Shaping a Minibinder Against a Pseudoxanthomonas Diphosphokinase

Our target is 2-amino-4-hydroxy-6-hydroxymethyldihydropteridine diphosphokinase from Pseudoxanthomonas: MTTRRYVLLLGSSLESPQVLRLAAELLSAQGLVEATSRCVQGPSVSAGDARHFHNQALVLACGLSPDALVPWLKATEAELGRVPGQAQCVIDIDLACECDAHGIVLWRDDAKLRHPLFVSLMQEVLDQLRGQPGS

We start from this 85-residue minibinder: DRERTRFFYELLRRQLRVAKRLILRRFRRGIYSEEEFREFRRFADDIMREADRLYYDGDSFTDSDMEYLGDRFDEFIEKLRRAAQ

Folding the sequences together gives this model.
Amino acid sequence: MTTRRYVLLLGSSLESPQVLRLAAELLSAQGLVEATSRCVQGPSVSAGDARHFHNQALVLACGLSPDALVPWLKATEAELGRVPGQAQCVIDIDLACECDAHGIVLWRDDAKLRHPLFVSLMQEVLDQLRGQPGS
Amino acid sequence: DRERTRFFYELLRRQLRVAKRLILRRFRRGIYSEEEFREFRRFADDIMREADRLYYDGDSFTDSDMEYLGDRFDEFIEKLRRAAQ
């Protein structure tokens, strides 16, 4: 089985980040969470959005291709309580890039990485992979 | 307000149900012992029982009640994580 590594961006506009912790546990059932960024609380990165968000990145090592992973992430969001059109964003789980075991980016989704916050969270988890002993 | 508190309560119920399915899956895969499975299922049921009491039987469902339940849920998820490592 070929192990692939993905940087996922998690977000929630709920007042506290418990849903992000539960999401990480569900994701670890599909594979191994190899790195996790700090959780950043702040205003939405989107202009005109008055909500505040908790944002976090993690690296998931698993055997799914992107074509299988993305629908599974959407199903996971729905399971956790995401409803389209809701005033609060219960959970977003976005696929930002794929990398190798050393944190080298193989491809990235530029639309998910336009804001510097998301780039910095992604870089934080990539750096954790690069800094592991035996690299 | 009443819509915000109902949203919190219903979301907590859903997320506890999700966590219970995760607990069962980890038990079936041998990640959790039988003792851990029973402990974590009981923990989830206790949180839900407290939430039901505060939501239905109390004077009102306050911000302090929601903070307390959120802290309990956070403690629960951390226990699930640690036992799976």

The site has a nonpolar middle, including target Val19, Leu22 and Leu26, with Leu14 and Val90 on nearby loops. Around it lie the target's charged Glu15, Arg21, Glu25 and Glu79. The binder's first helix runs across this surface, while its third, carrying the positions from 70 to 81, meets the target helix bearing Gln18 and Arg21. Every structure and outcome here is computed, with nothing measured at the bench.

Our first mutant is p.Asp74Lys + p.Ile77Leu + p.Arg81Lys. Binder Asp74 forms a salt bridge with target Arg21 and touches target Gln18, Ile77 rests on target Arg21 and Leu22, and Arg81 lies against target Glu25. The mutant comes out ahead in the prediction and becomes the working design. Binder Leu77 now also reaches target Gln18, while Lys81 stays on target Glu25. Leucine may fit better, but binder Lys74 puts a like charge beside target Arg21, so the contacts do not readily explain the gain.

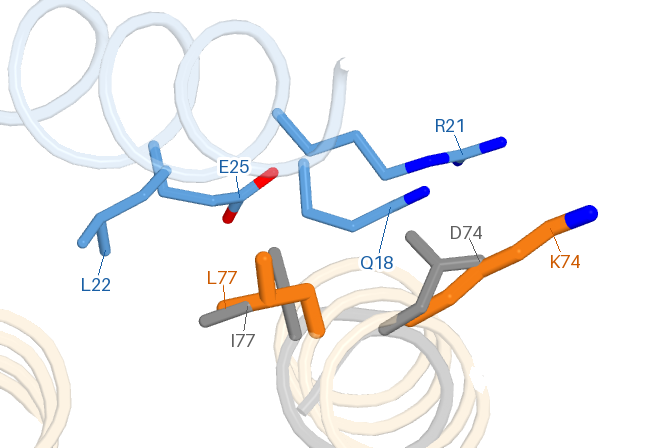
Binder p.Ile77Leu + p.Asp74Lys, with old side chains gray, new ones orange, and target Gln18, Arg21, Leu22 and Glu25 blue. These views use one predicted model apiece and draw its polar contacts as dashes; a bond that most other predictions lack is treated as absent in the text.

Next is p.Leu11Ile + p.Arg26Tyr + p.Leu77Gln. Binder Leu11 sits on target Leu14 and Val90, Arg26 bonds with target Glu25 and Ser28, and Leu77 covers target Gln18, Arg21 and Leu22. This mutant is predicted to bind far more weakly, with no reliable placement. Losing a salt bridge and a nonpolar contact together may be responsible.

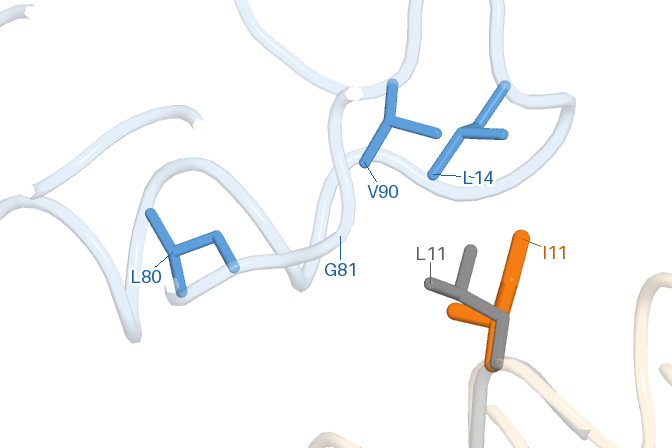
Binder p.Leu11Ile, overlaid on the earlier pose, near target Leu14 and Val90.

Now take p.Phe7Tyr + p.Arg14Glu + p.Leu77Lys. Binder Phe7 touches target Leu14, Gln88 and Val90, Arg14 hydrogen-bonds to the backbone of target Ala78 and Glu79, and Leu77 lies along target Arg21. The combination is far inferior by the score, and its position is uncertain. Plausibly, glutamate is a poor partner for backbone carbonyls, and lysine repels the target's arginine.

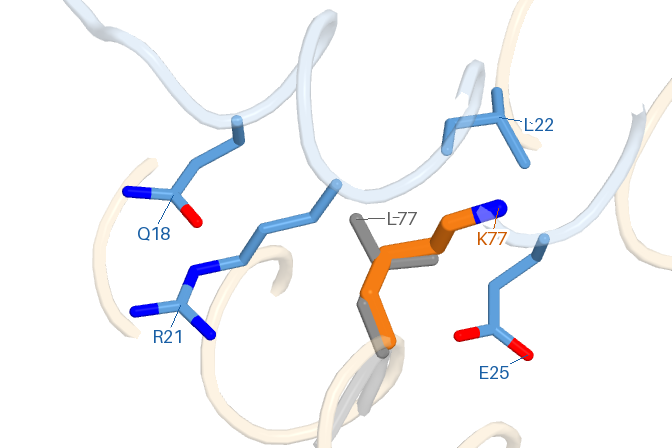
Binder p.Leu77Lys, overlaid on the earlier pose, near target Gln18, Arg21 and Leu22.

The single substitution p.Gln15Phe replaces a glutamine that touches target Val19 and Leu22 and hydrogen-bonds to the backbone of target Leu80. It is predicted to diminish binding greatly. The ring contacts those residues plus target Ala23 and Leu26, but the hydrogen bond is gone and the binder sits differently. Its bulk probably forces the shift, so more nonpolar contact need not mean a better fit.

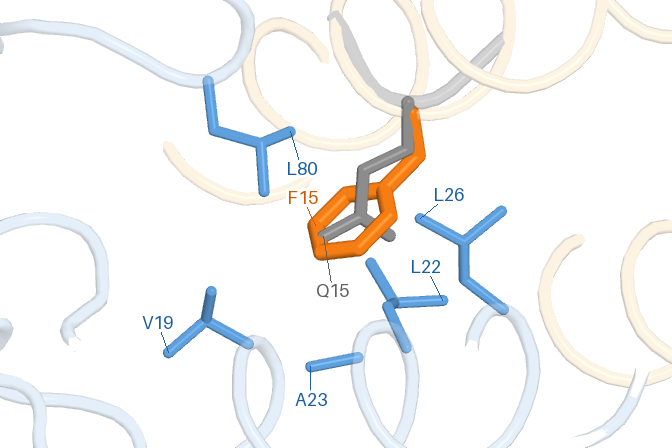
Binder p.Gln15Phe, with the old binder overlaid on the mutant's pose, among target Val19, Leu22, Ala23, Leu26 and Leu80.

Consider p.Leu11Ile + p.Lys74Leu + p.Leu80Arg. Binder Leu11 spans target Leu14 and Val90, Lys74 touches target Gln18 and Arg21, and binder Leu80 grazes target Glu25. The prediction puts this mutant far behind. Binder Arg80 gains a salt bridge with target Glu25, but Ile11 loses target Leu14 and Leu74 loses target Arg21. Binder Leu77 also leaves target Leu22, and binder Gln15 and Arg26 lose hydrogen bonds. These scattered losses seem to outweigh the gains.

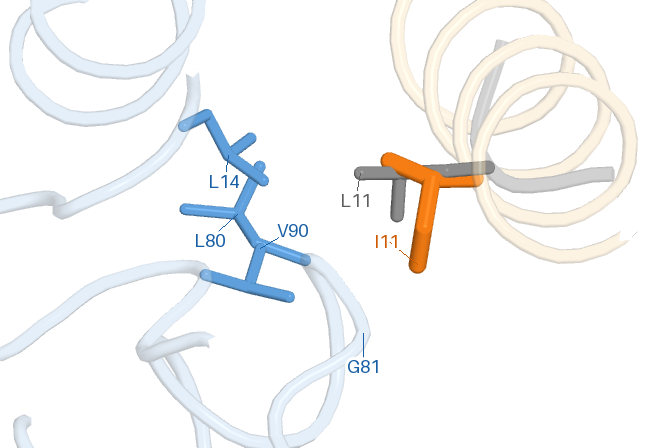
Binder p.Leu11Ile beside target Leu14, Leu80, Gly81 and Val90.

In p.Arg4Leu + p.Arg14Asn + p.Leu22Pro, everything falls in the first helix. Binder Arg4 pairs with target Glu15, Arg14 bonds to the target backbone, and binder Leu22 leans on target Glu25. The set is predicted to be very harmful, and no dependable complex emerges. Proline, which disrupts helices, is a likely contributor.

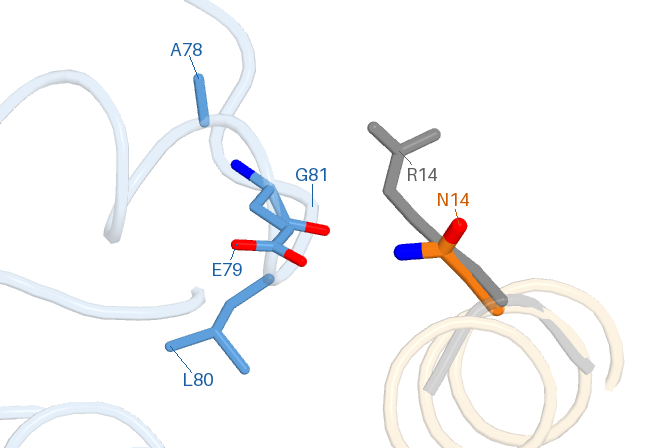
Binder p.Arg14Asn, overlaid on the earlier pose, near target Ala78 through Gly81.

We turn to p.Leu11Ile + p.Ala19Thr + p.Phe73Tyr. Binder Leu11 contacts target Leu14 and Val90, Ala19 just reaches target Leu22, and Phe73 rests on target Gln18. Predicted binding is much weaker, with no trustworthy arrangement. These modest-looking changes put two beta-branched side chains into a helix and add two hydroxyls, which may upset close packing.

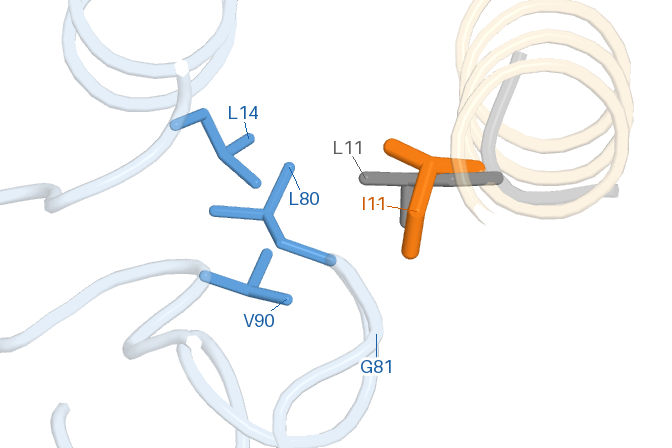
Binder p.Leu11Ile, overlaid on the earlier pose, facing target Leu14 and Val90.

Then comes p.Arg14Tyr + p.Arg25Val + p.Leu77Pro. Binder Arg14 meets target Ala78, Glu79 and Gly81, Arg25 brushes target Ala29, and Leu77 covers target Gln18, Arg21 and Leu22. By the score, this is greatly inferior, and the binder cannot be placed with confidence. Proline may both distort the third helix and remove its leucine contact.

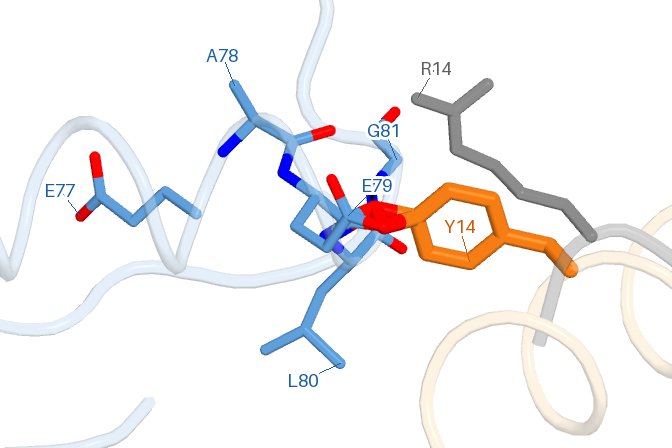
Binder p.Arg14Tyr beside target Glu77 through Gly81.

What about p.Ala19Arg alone, where the alanine only skims target Leu22? It comes out far behind in the prediction, without a credible docking position. A long, charged side chain probably finds no room beside this nonpolar patch. A light contact does not imply free space.

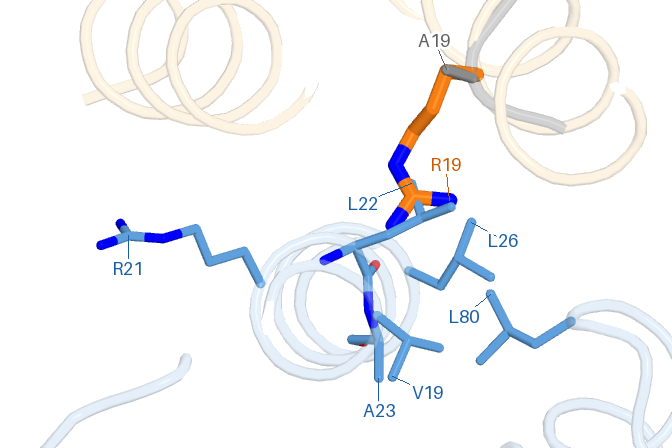
Binder p.Ala19Arg, overlaid on the earlier pose, near target Val19, Leu22 and Leu26.

The mutant p.Arg14Gln + p.Arg21Leu + p.Lys74Glu changes three basic residues. Binder Arg14 bonds to the target backbone, binder Arg21 pairs with target Glu79, and Lys74 neighbours target Arg21. It is predicted to diminish binding sharply, leaving the pose unresolved. Whatever glutamate offers the target's arginine, removing positive charge near target Glu79 may cost more.

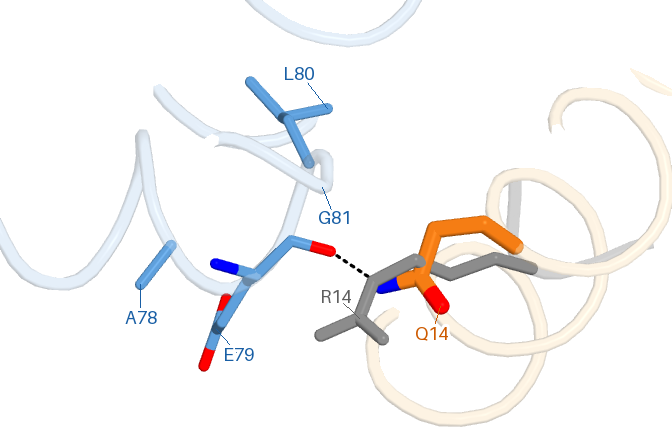
Binder p.Arg14Gln beside target Ala78 through Gly81.

Now consider p.Arg4Asp + p.Leu22Glu + p.Arg29His. Binder Arg4 pairs with target Glu15, binder Leu22 touches target Glu25, and Arg29 grazes target Ala29. These changes are predicted to be highly harmful. There is no reliable structure to inspect, but placing two acids opposite target glutamates suggests repulsion.

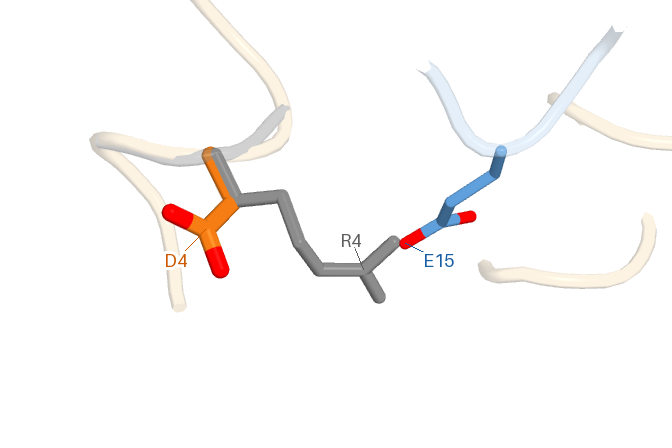
Binder p.Arg4Asp, overlaid on the earlier pose, opposite target Glu15.

With p.Arg4Pro + p.Phe7Ala + p.Lys74Arg, we change the partner of target Glu15, the ring on target Leu14 and Val90, and the lysine beside target Arg21. The mutant falls far behind in the prediction, its placement uncertain. Losing both salt bridge and ring may unfasten the start of the first helix.

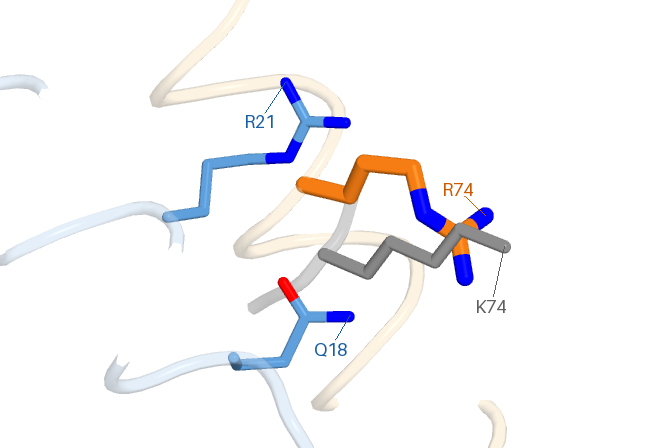
Binder p.Lys74Arg beside target Gln18 and Arg21.

The substitution p.Gly70Asp replaces a third-helix glycine that scarcely reaches target Gln18. It is predicted to boost binding and joins the working design. Binder Asp70 rests against target Gln18 and hydrogen-bonds to both it and target Ser16. The short carboxylate appears well placed for these donors, and replacing glycine may also steady the helix.

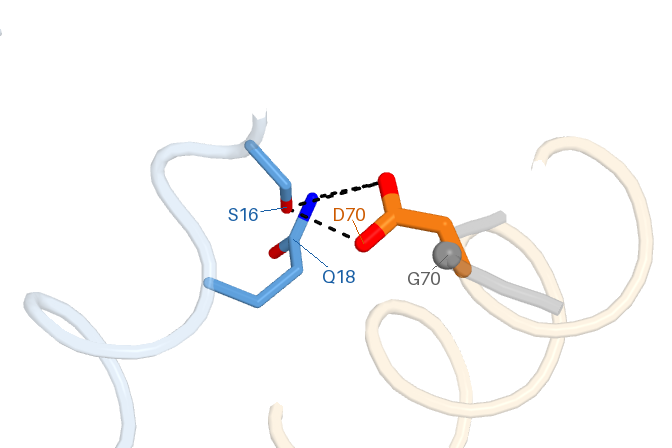
Binder p.Gly70Asp beside target Ser16 and Gln18.

Next, p.Arg14Gly removes a side chain that now lies against target Gly81. It is predicted to be harmless, with about the same result, and the working design keeps arginine. Glycine makes no lasting contact, binder Leu11 loses target Val90, and binder Gln15 loses target Val19 and its hydrogen bond. Those contacts seem dispensable here, which cautions against blaming position 14 for the earlier combined losses.

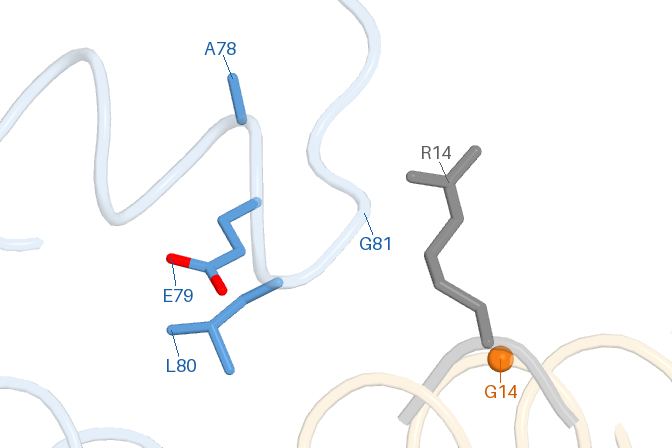
Binder p.Arg14Gly beside target Ala78 through Gly81.

Take p.Arg29Leu + p.Asp70Glu + p.Leu80Ala. Binder Arg29 and Leu80 lightly touch target Ala29 and Glu25, respectively, while binder Asp70 bonds to target Ser16 and Gln18. This mutant is predicted to bind much more weakly. Binder Glu70 keeps target Ser16 but loses Gln18, the other two new residues make no stable contact, and binder Arg26 loses its bond to the backbone of target Glu25. Glutamate may be too long, although its effect is not isolated.

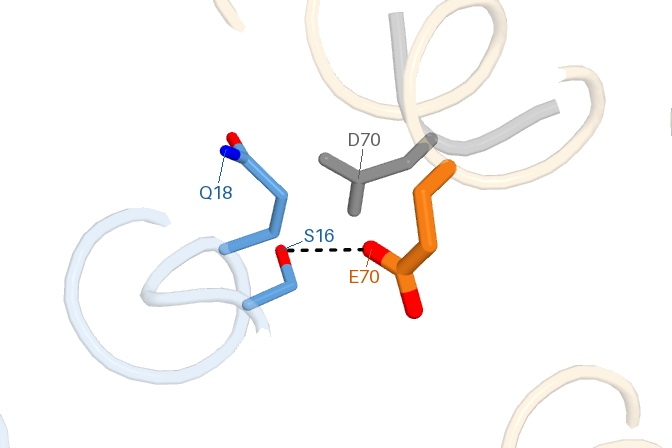
Binder p.Asp70Glu beside target Ser16 and Gln18.

In p.Arg26Lys + p.Leu77Met + p.Lys81Ala, the original arginine bonds to target Glu25 and Ser28, the leucine covers target Gln18, Arg21 and Leu22, and the lysine touches target Glu25. The result is inferior by the score. Binder Met77 keeps the same partners, Lys26 retains only the salt bridge, and Ala81 merely brushes target Arg21. Binder Arg4 and Asp70 also lose their polar bonds, so a thinner polar network is a plausible cause.

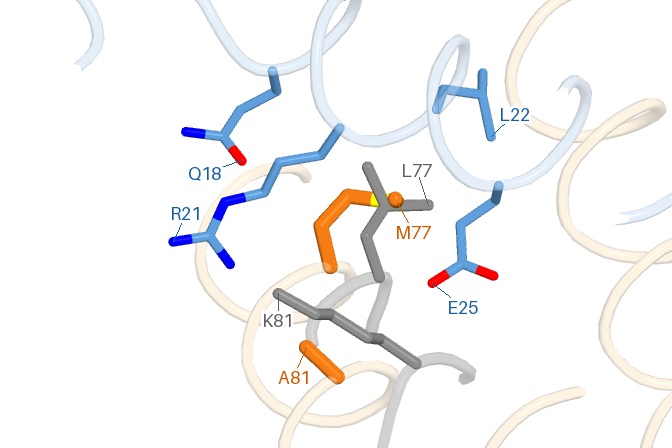
Binder p.Leu77Met + p.Lys81Ala beside target Gln18, Arg21, Leu22 and Glu25.

With p.Glu78Pro, we replace a glutamate that forms a salt bridge with target Arg21. The substitution is predicted to be harmful. Proline still touches that arginine but cannot pair with its charge, and binder Asp70 loses target Gln18. Both the missing bridge and a disturbed helix could contribute.

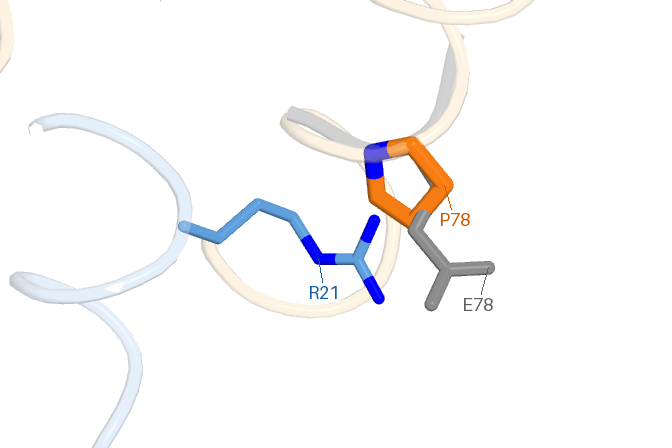
Binder p.Glu78Pro beside target Arg21.

Now take p.Arg14Lys + p.Arg21Asn + p.Leu77Glu. Binder Arg14 touches target Gly81, binder Arg21 pairs with target Glu79, and Leu77 rests on target Gln18, Arg21 and Leu22. The prediction leaves this mutant far behind, with no convincing pose. Breaking a salt bridge while pressing a charge against the target's leucine may explain it.

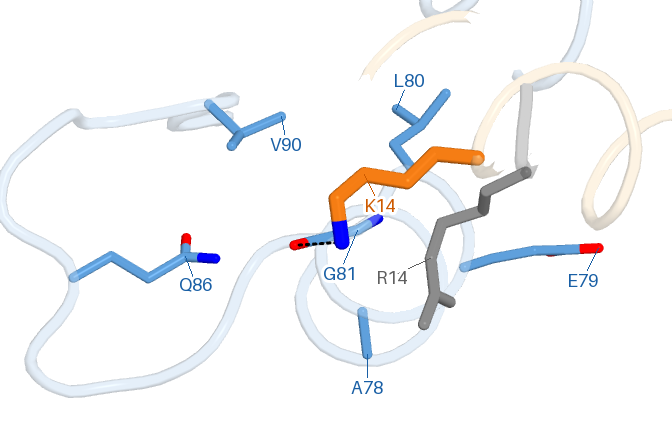
Binder p.Arg14Lys near target Ala78 through Gly81, Gln86 and Val90.

The best design overall carries p.Gly70Asp + p.Asp74Lys + p.Ile77Leu + p.Arg81Lys. It has a confidently modelled interface and is predicted to bind far more tightly than the start.

Its sequence is: DRERTRFFYELLRRQLRVAKRLILRRFRRGIYSEEEFREFRRFADDIMREADRLYYDGDSFTDSDMEYLDDRFKEFLEKLKRAAQ

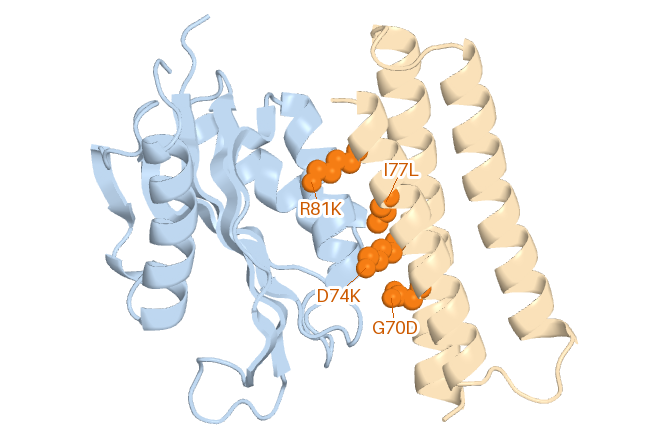
The final complex, with the target pale blue, the binder pale orange, and side chains that differ from the start as orange spheres.

So what does this target want? On the binder's first helix, the predictions favor keeping nonpolar Phe7 and Leu11 over the target's loops, and Val18 and Leu22 against its helices. They also favor retaining binder Arg4, Arg21 and Arg26 opposite target Glu15, Glu79 and Glu25, respectively. That evidence comes from combined substitutions, and binder Val18 is never varied. Single substitutions favor glutamine over phenylalanine at binder position 15 and small alanine over arginine at 19, while position 14 can spare its side chain.

On the binder's third helix, the clearest predicted gain is a short hydrogen-bond acceptor, Asp70, facing target Ser16 and Gln18. The predictions also favor a nonpolar residue such as leucine at binder position 77, and keeping binder Glu78 opposite target Arg21. The binder's lysines at 74 and 81 arrive together with that leucine, so their own worth is unknown. The predictions argue against prolines in the contacting helices, added bulk in the centre, polar or charged residues at binder position 77, and acids facing the target's glutamates.